Engineer: A tryptophan sits at the binder's site on our target, shikimate kinase from Clostridia. The binder is an 84-residue minibinder.

The target sequence is: MAKKYFIGGSPCSGKSTIAEILSERYGLQYFKVDDHLEEYTIRGAADNLPICKKQIEWNAEQIWMRDPVLQCKDEIIFYEEIFDYIWEDLNKVNQKGAVVTEGAAYFPHIMKKLHVPEEQYAAITPTKDFQISHYKEREWVPYILEGCSDKEKAFQNWMGRDSLFADTVCKECMELNYLSIVNDGGNSIDEMVQIVSVHFGLKV

The starting design is: SKEADRKAERKFVKNMKKLLKKLQDALDADEVTDAQAERLFAKEFLPIRKEAAAAKGGLSFGDAYDLAAPYRHALYMHIKRRRQ

A model of the two together, with the target as the first chain:
Amino acid sequence: MAKKYFIGGSPCSGKSTIAEILSERYGLQYFKVDDHLEEYTIRGAADNLPICKKQIEWNAEQIWMRDPVLQCKDEIIFYEEIFDYIWEDLNKVNQKGAVVTEGAAYFPHIMKKLHVPEEQYAAITPTKDFQISHYKEREWVPYILEGCSDKEKAFQNWMGRDSLFADTVCKECMELNYLSIVNDGGNSIDEMVQIVSVHFGLKV
Amino acid sequence: SKEADRKAERKFVKNMKKLLKKLQDALDADEVTDAQAERLFAKEFLPIRKEAAAAKGGLSFGDAYDLAAPYRHALYMHIKRRRQ
């Protein structure tokens, strides 16, 4: 099979924009995990996978009012539950040529288990401040938290979950010798694309 | 651009409510099975999400998945109540 270029990381990191630019610029196939999350959730629930079932059955209170450590643990398990579905679809796209793929599911420990070379993986994560500033002004945030008994607490739990998720990814990258890029909002998109394209060995 | 972002977010919510209503009505009319309704939710979510992402400062796919959760849950509860 042709090469797979993986962009992991966490939400609110800019990884989709970077992957799209790389795909267009270098003529790579593009597989976006997040396009399929609804389908994977329904398949996983039908396969009796516990976190996939929670994603369907739980209301906002059950989702957001839990300890952010438990929320982060469940989020990691969710991506592990659906990973075989991701891998199946990724390989179908990869039959058509070299692919750039991005998603939070691409944990460094999974990449290492799959023997993904260091030059074919990068993780991109936001700082906590960048993440909070992104969400505070969004009109849709109250809709996500609608039904919670304490929306301010729910928001803090959500920010805590995603911060813990990003920390986990960064720590795994360090331990497993994978590239980790922190997006604090100071780098332009072009700068981020340059870093990742050089790391992937993609020629201008 | 802030006003365009707010419009896109409101449109996403409106389209998700419309999708939910459509599927609930189809279930009540016995036009689709429970499994068909769930698959249609997942299938029709994608163009709604892509439209929202086209606006500058639009929803990330992860945020859209989280924003869809109340509608996914409501569909599940509708199916569950019909089974009783």

What surrounds that tryptophan?

Analyst: Target W140 meets binder E9, L59 and D63. All structures and outcomes here come from computed predictions, not from measured affinities. Each mutant is built from and compared with the reference, the best design so far.

Engineer: Take R10E with R72I. Binder R10 has no steady contact, while R72, in helix 3, forms a salt bridge with target E38, touches I56 and hydrogen-bonds to the Q55 backbone.

Analyst: Predicted affinity is far lower, and no reliable pose emerges. Losing the polar contacts of R72 is a plausible cause, but the substitutions cannot be separated.

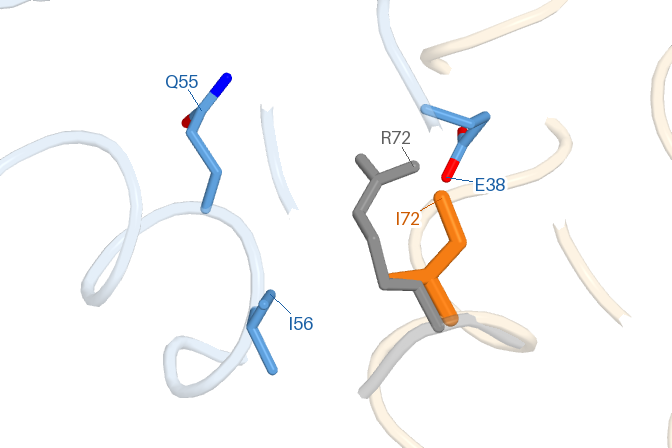
R72I is laid onto the reference pose near target E38, Q55 and I56, with the old side chain gray, the new one orange and target residues blue. In every panel, a dashed line is a polar contact in that particular model; only those that persist from model to model count as bonds in the text.

Engineer: What about G58R? This binder loop glycine has no lasting target contact.

Analyst: The mutant comes out far behind in the prediction and cannot be placed confidently. Contacts do not explain that; perhaps the loop needs a backbone shape that glycine adopts easily.

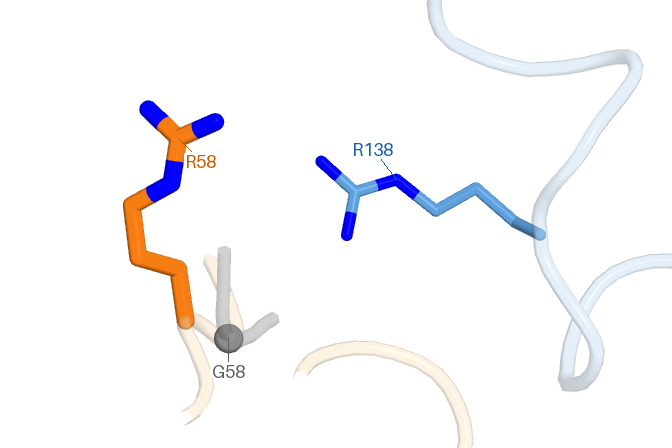
G58R is overlaid on the reference pose beside target R138.

Engineer: And Y65N? This helix 3 tyrosine lies against target L37, E38 and T41, hydrogen-bonding to T41 and Q55.

Analyst: Computed binding goes down sharply, leaving the pose uncertain. Asparagine is probably too short to fill the ring's space or reach the hydroxyl's partners.

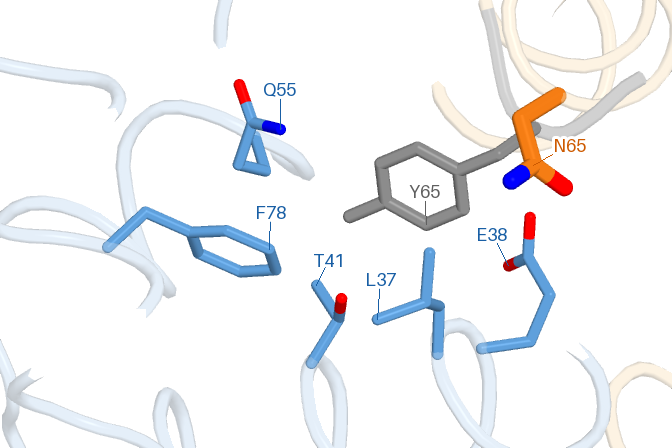
Y65N is shown on the reference pose among target L37, E38, T41, Q55 and F78.

Engineer: H73L replaces a helix 3 histidine that touches target W58 and N59 and hydrogen-bonds to the E57 backbone.

Analyst: It is far inferior by the score, with no dependable pose. Leucine's side chain cannot hydrogen-bond, which may matter for this binding arrangement.

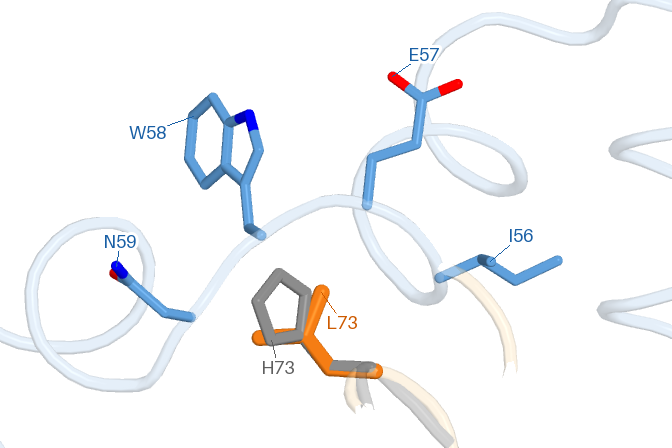
H73L is laid onto the reference pose beside target I56, E57, W58 and N59.

Engineer: How about E38M with F45S, in helix 2? Binder E38 touches target I42, and binder F45 rests on the target's own E38.

Analyst: Predicted affinity is higher, and this mutant becomes the reference. M38 reaches both target I42 and I56, while S45 only grazes E38. Binder Y71 gains a hydrogen bond to target Y143, as does H73 to the I56 backbone, though binder D66 loses its salt bridge to R161. Methionine plausibly suits the isoleucines better than a charged group does, but its effect is not isolated.

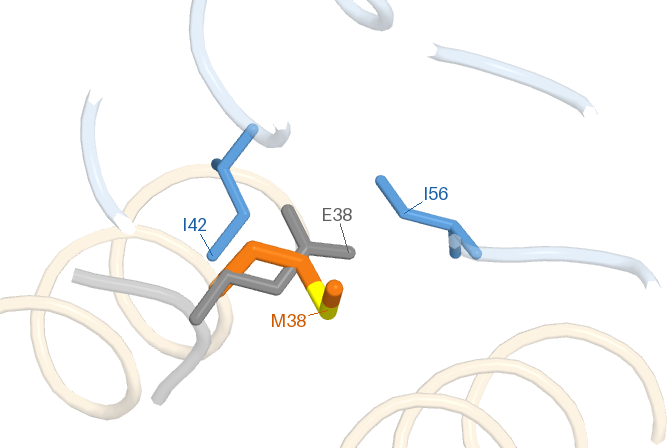
Binder E38M is shown with target I42 and I56.

Engineer: Consider K50L with G57Q. K50 in helix 2 forms a salt bridge with target D35, and the backbone of loop residue G57 hydrogen-bonds to target R138.

Analyst: The pair is predicted to destabilize the complex greatly. Both new residues hardly reach those partners, and binder L46 loses target D35 while Y71 loses its bond to Y143. Either lost polar contact, or a change in loop shape, could contribute.

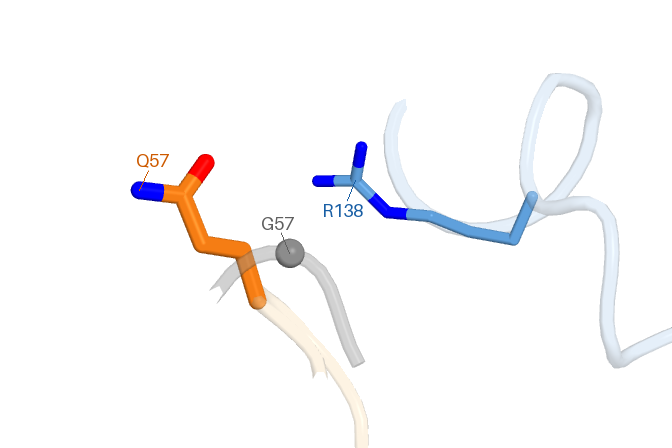
G57Q is shown beside target R138.

Engineer: What does Y76E do? This helix 3 ring lies against target I56 and E57.

Analyst: Predicted affinity is much lower. E76 still touches I56 but puts a negative charge beside E57. Repulsion is a likely cause, despite a new salt bridge from binder K80 to E57.

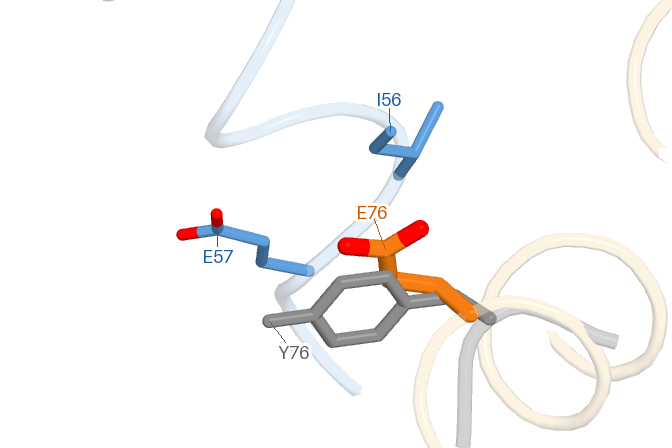
Y76E appears with target I56 and E57.

Engineer: And E9L with R72Y? E9 in helix 1 touches target W140, and R72 holds target E38, Q55 and I56.

Analyst: This mutant comes out behind in the prediction. L9 contacts target W140 and Y143, but Y72 keeps only I56. Binder S45 and R49 take up polar contacts with target E38, perhaps without making up for the arginine.

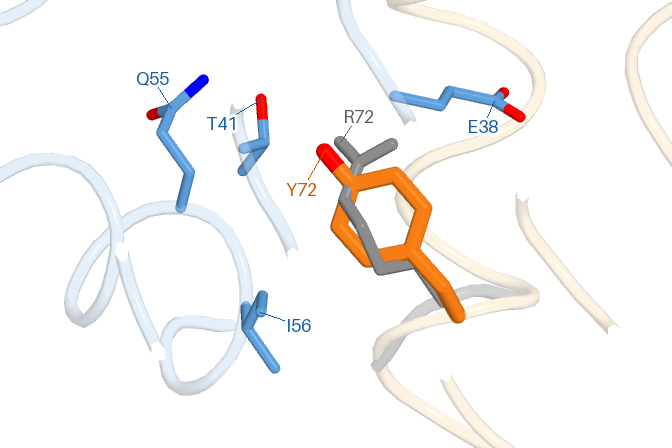
R72Y is shown among target E38, T41, Q55 and I56.

Engineer: Take L46E with Y76R. L46 in helix 2 rests on target D35, and Y76 on target I56 and E57.

Analyst: Computed binding goes far down, and the binder finds no convincing placement. Glutamate may repel D35, and arginine may replace the ring poorly; either could be responsible.

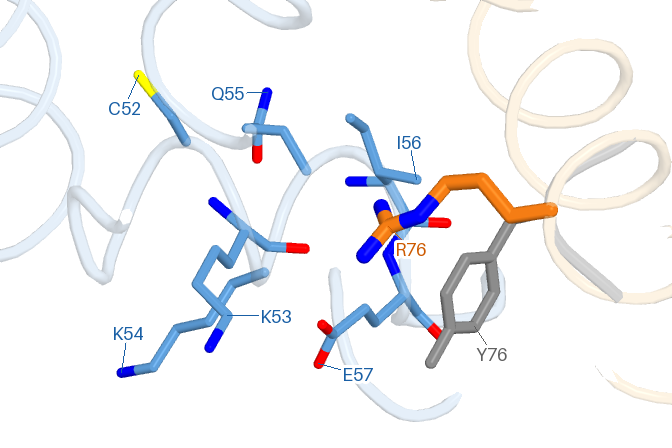
Y76R is overlaid on the reference pose along target C52 through E57.

Engineer: What about S45K, where the serine only brushes target E38?

Analyst: It is inferior by the score. K45 forms a salt bridge with E38, but binder K50 loses its bridge to D35, Y71 loses its bond to Y143, and binder R49 sits near the like-charged target K32. The new ion pair seems to cost more than it brings.

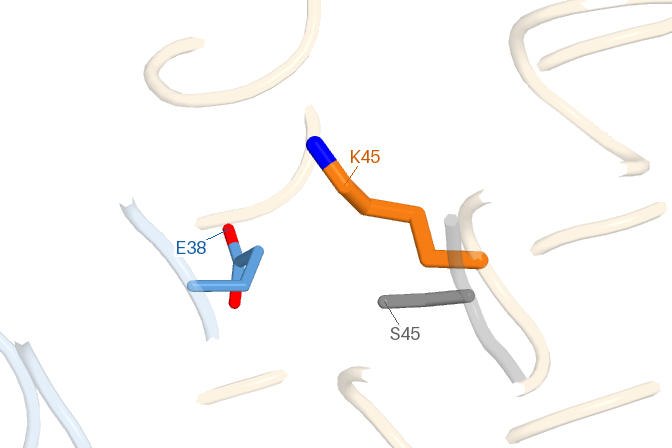
S45K is shown beside target E38.

Engineer: Now K2H with H73I. K2 in helix 1 forms a salt bridge with target E137; H73 bonds to the target backbone at I56 and E57 and touches W58 and N59.

Analyst: Predicted affinity is about the same, so the reference stays. The pose differs, however: H2 has no steady partner, and I73 lies on target W140 and I144. New hydrophobic contacts may offset the losses, so this does not show that isoleucine can do the histidine's job.

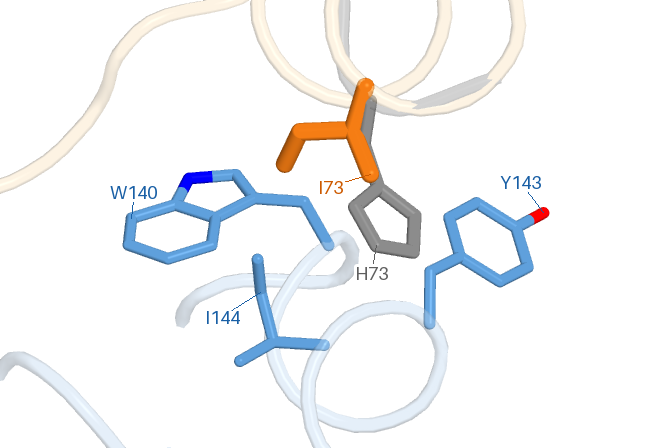
H73I appears near target W140, Y143 and I144, with the old binder laid onto the new pose.

Engineer: And L67M? This helix 3 leucine contacts target Y143 and I144.

Analyst: The mutant is level by the score and is not kept. M67 retains both contacts and adds W140, suggesting that either hydrophobic side chain serves.

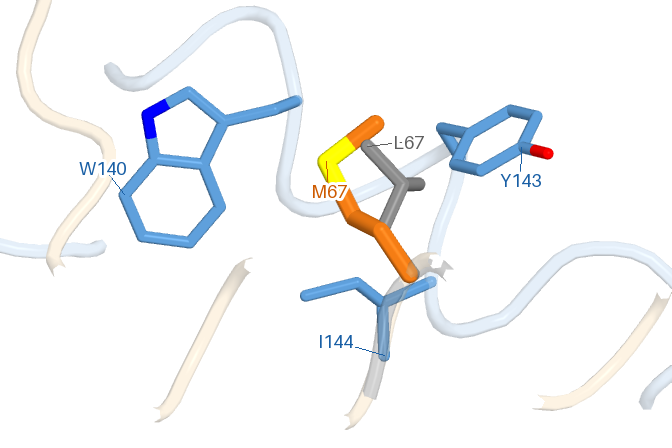
L67M is shown with target W140, Y143 and I144.

Engineer: R10K changes a helix 1 arginine with no regular target partner.

Analyst: Computed binding is essentially unchanged, and R10 stays. Lysine makes no steady contact either, and keeps the charge, so it probably disturbs little.

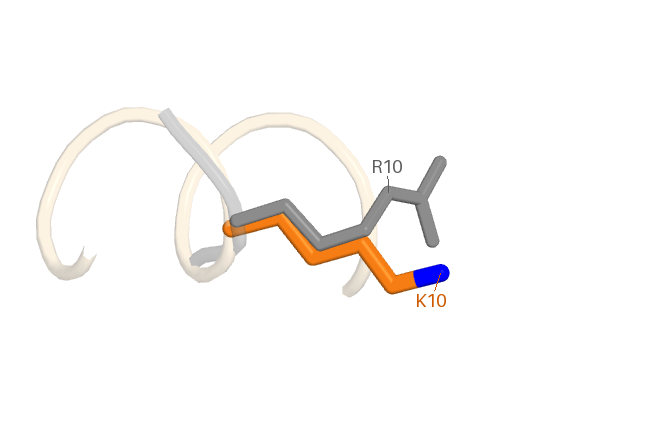
R10K is shown with no target residue close enough to draw.

Engineer: How about E9L with S45Y? E9 touches target W140, and S45 grazes target E38.

Analyst: Together they are predicted to stabilize the complex, and both enter the reference. L9 lies against target W140 and Y143, and Y45 against E38. Binder L46 and K50 lose target D35, and G57 loses R138, so the added packing apparently outweighs those contacts. E9L also appeared in a losing pair, and neither substitution earns the credit alone.

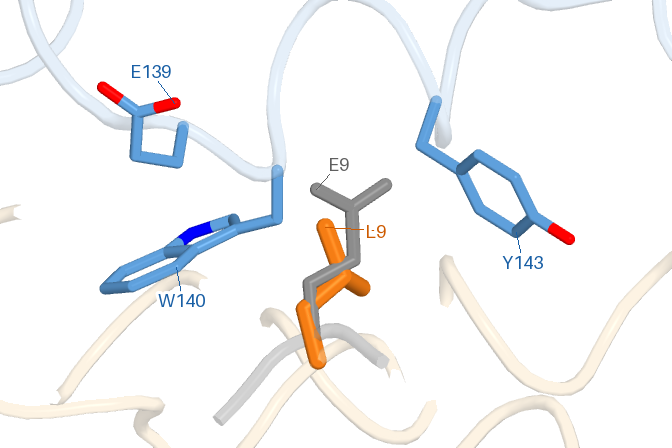
E9L is shown with target E139, W140 and Y143.

Engineer: What about K2N? K2 now only skims target E139.

Analyst: The prediction is roughly a tie, and K2 stays. N2 sits against E139, a contact that seems to add little.

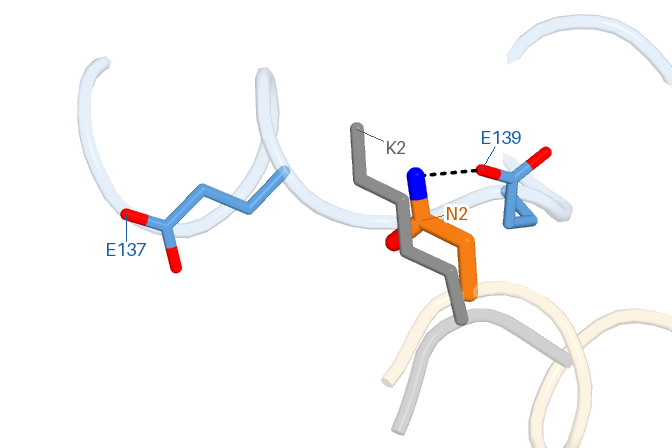
K2N appears near target E137 and E139.

Engineer: And K56V? This binder loop lysine has no steady contact.

Analyst: It is superior by the score and becomes the reference. V56 lies against target W140, and binder L9 gains E139, while binder D5 leaves W140 and A42 leaves E39. A compact hydrophobic side chain probably covers the tryptophan ring well.

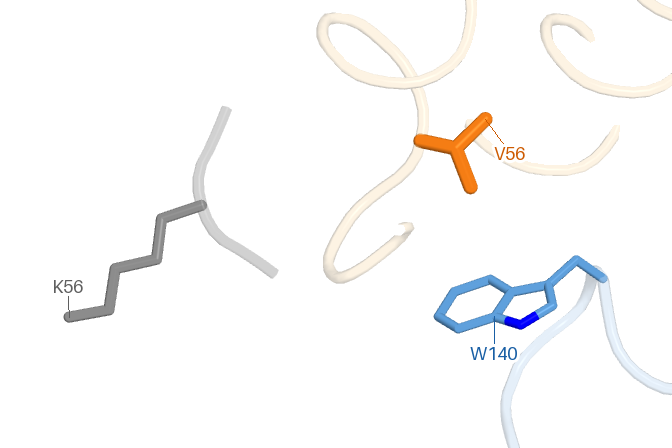
K56V appears beside target W140, with the old binder laid onto the new pose.

Engineer: Take M38N with R72N. M38 touches target I42 and I56, and R72 still engages target E38, Q55 and I56.

Analyst: Predicted affinity is far lower. N38 keeps only I42, and N72 scarcely reaches I42 and I56. Binder Y45 and R49 form polar contacts with target E38, but F41 loses its packing there, as does Y65 at T41. The asparagines probably lack the reach of the residues they replace, though their shares of the loss are unknown.

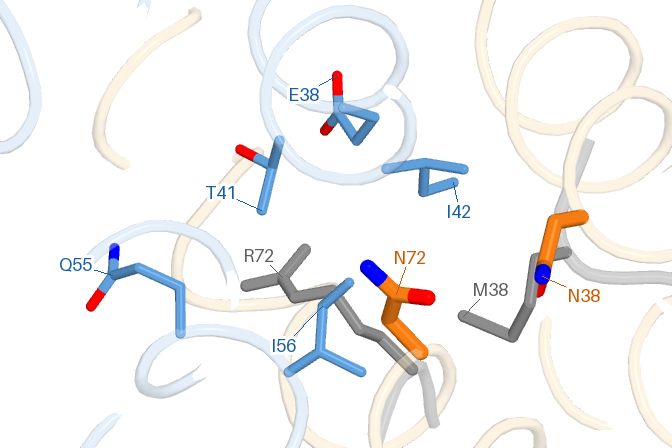
R72N and M38N are shown among target E38, T41, I42, Q55 and I56.

Engineer: Which design is best overall?

Analyst: The one carrying E9L, E38M, F45Y and K56V relative to the start. It comes out far ahead of the start in the prediction, with a confidently modelled interface.

Its sequence is: SKEADRKALRKFVKNMKKLLKKLQDALDADEVTDAQAMRLFAKEYLPIRKEAAAAVGGLSFGDAYDLAAPYRHALYMHIKRRRQ

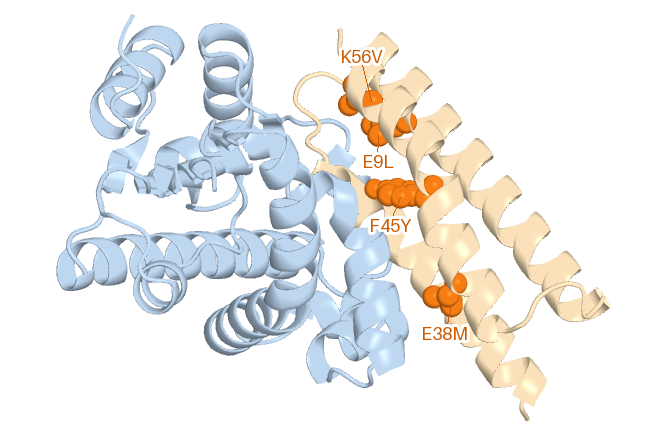
The final complex has the target in pale blue and the binder in pale orange, with side chains that differ from the start as orange spheres.

Engineer: So what does this target want from a binder?

Analyst: The predictions favor hydrophobic cover over target W140, Y143 and I144: valine at binder position 56, leucine or methionine at 67, and leucine at 9. They also favor methionine at binder 38 against target I42 and I56, and tyrosine at 45 against target E38. Support for L9, M38 and Y45 comes only from paired substitutions.

Helix 3 appears to carry much of the interface through side chains that combine packing with polar groups. The predictions favor keeping binder Y65 against target T41 and Q55, Y76 over I56 and E57, and, in this pose, H73 at the nearby target backbone. They also favor binder R72 bridging to target E38, since every mutant replacing it falls behind, though always with another substitution.

They disfavor an acid facing target E57, lysine at binder 45, arginine in place of loop G58, and short polar replacements for the large interface residues. A new salt bridge is no guarantee of higher predicted affinity when other contacts are lost with it.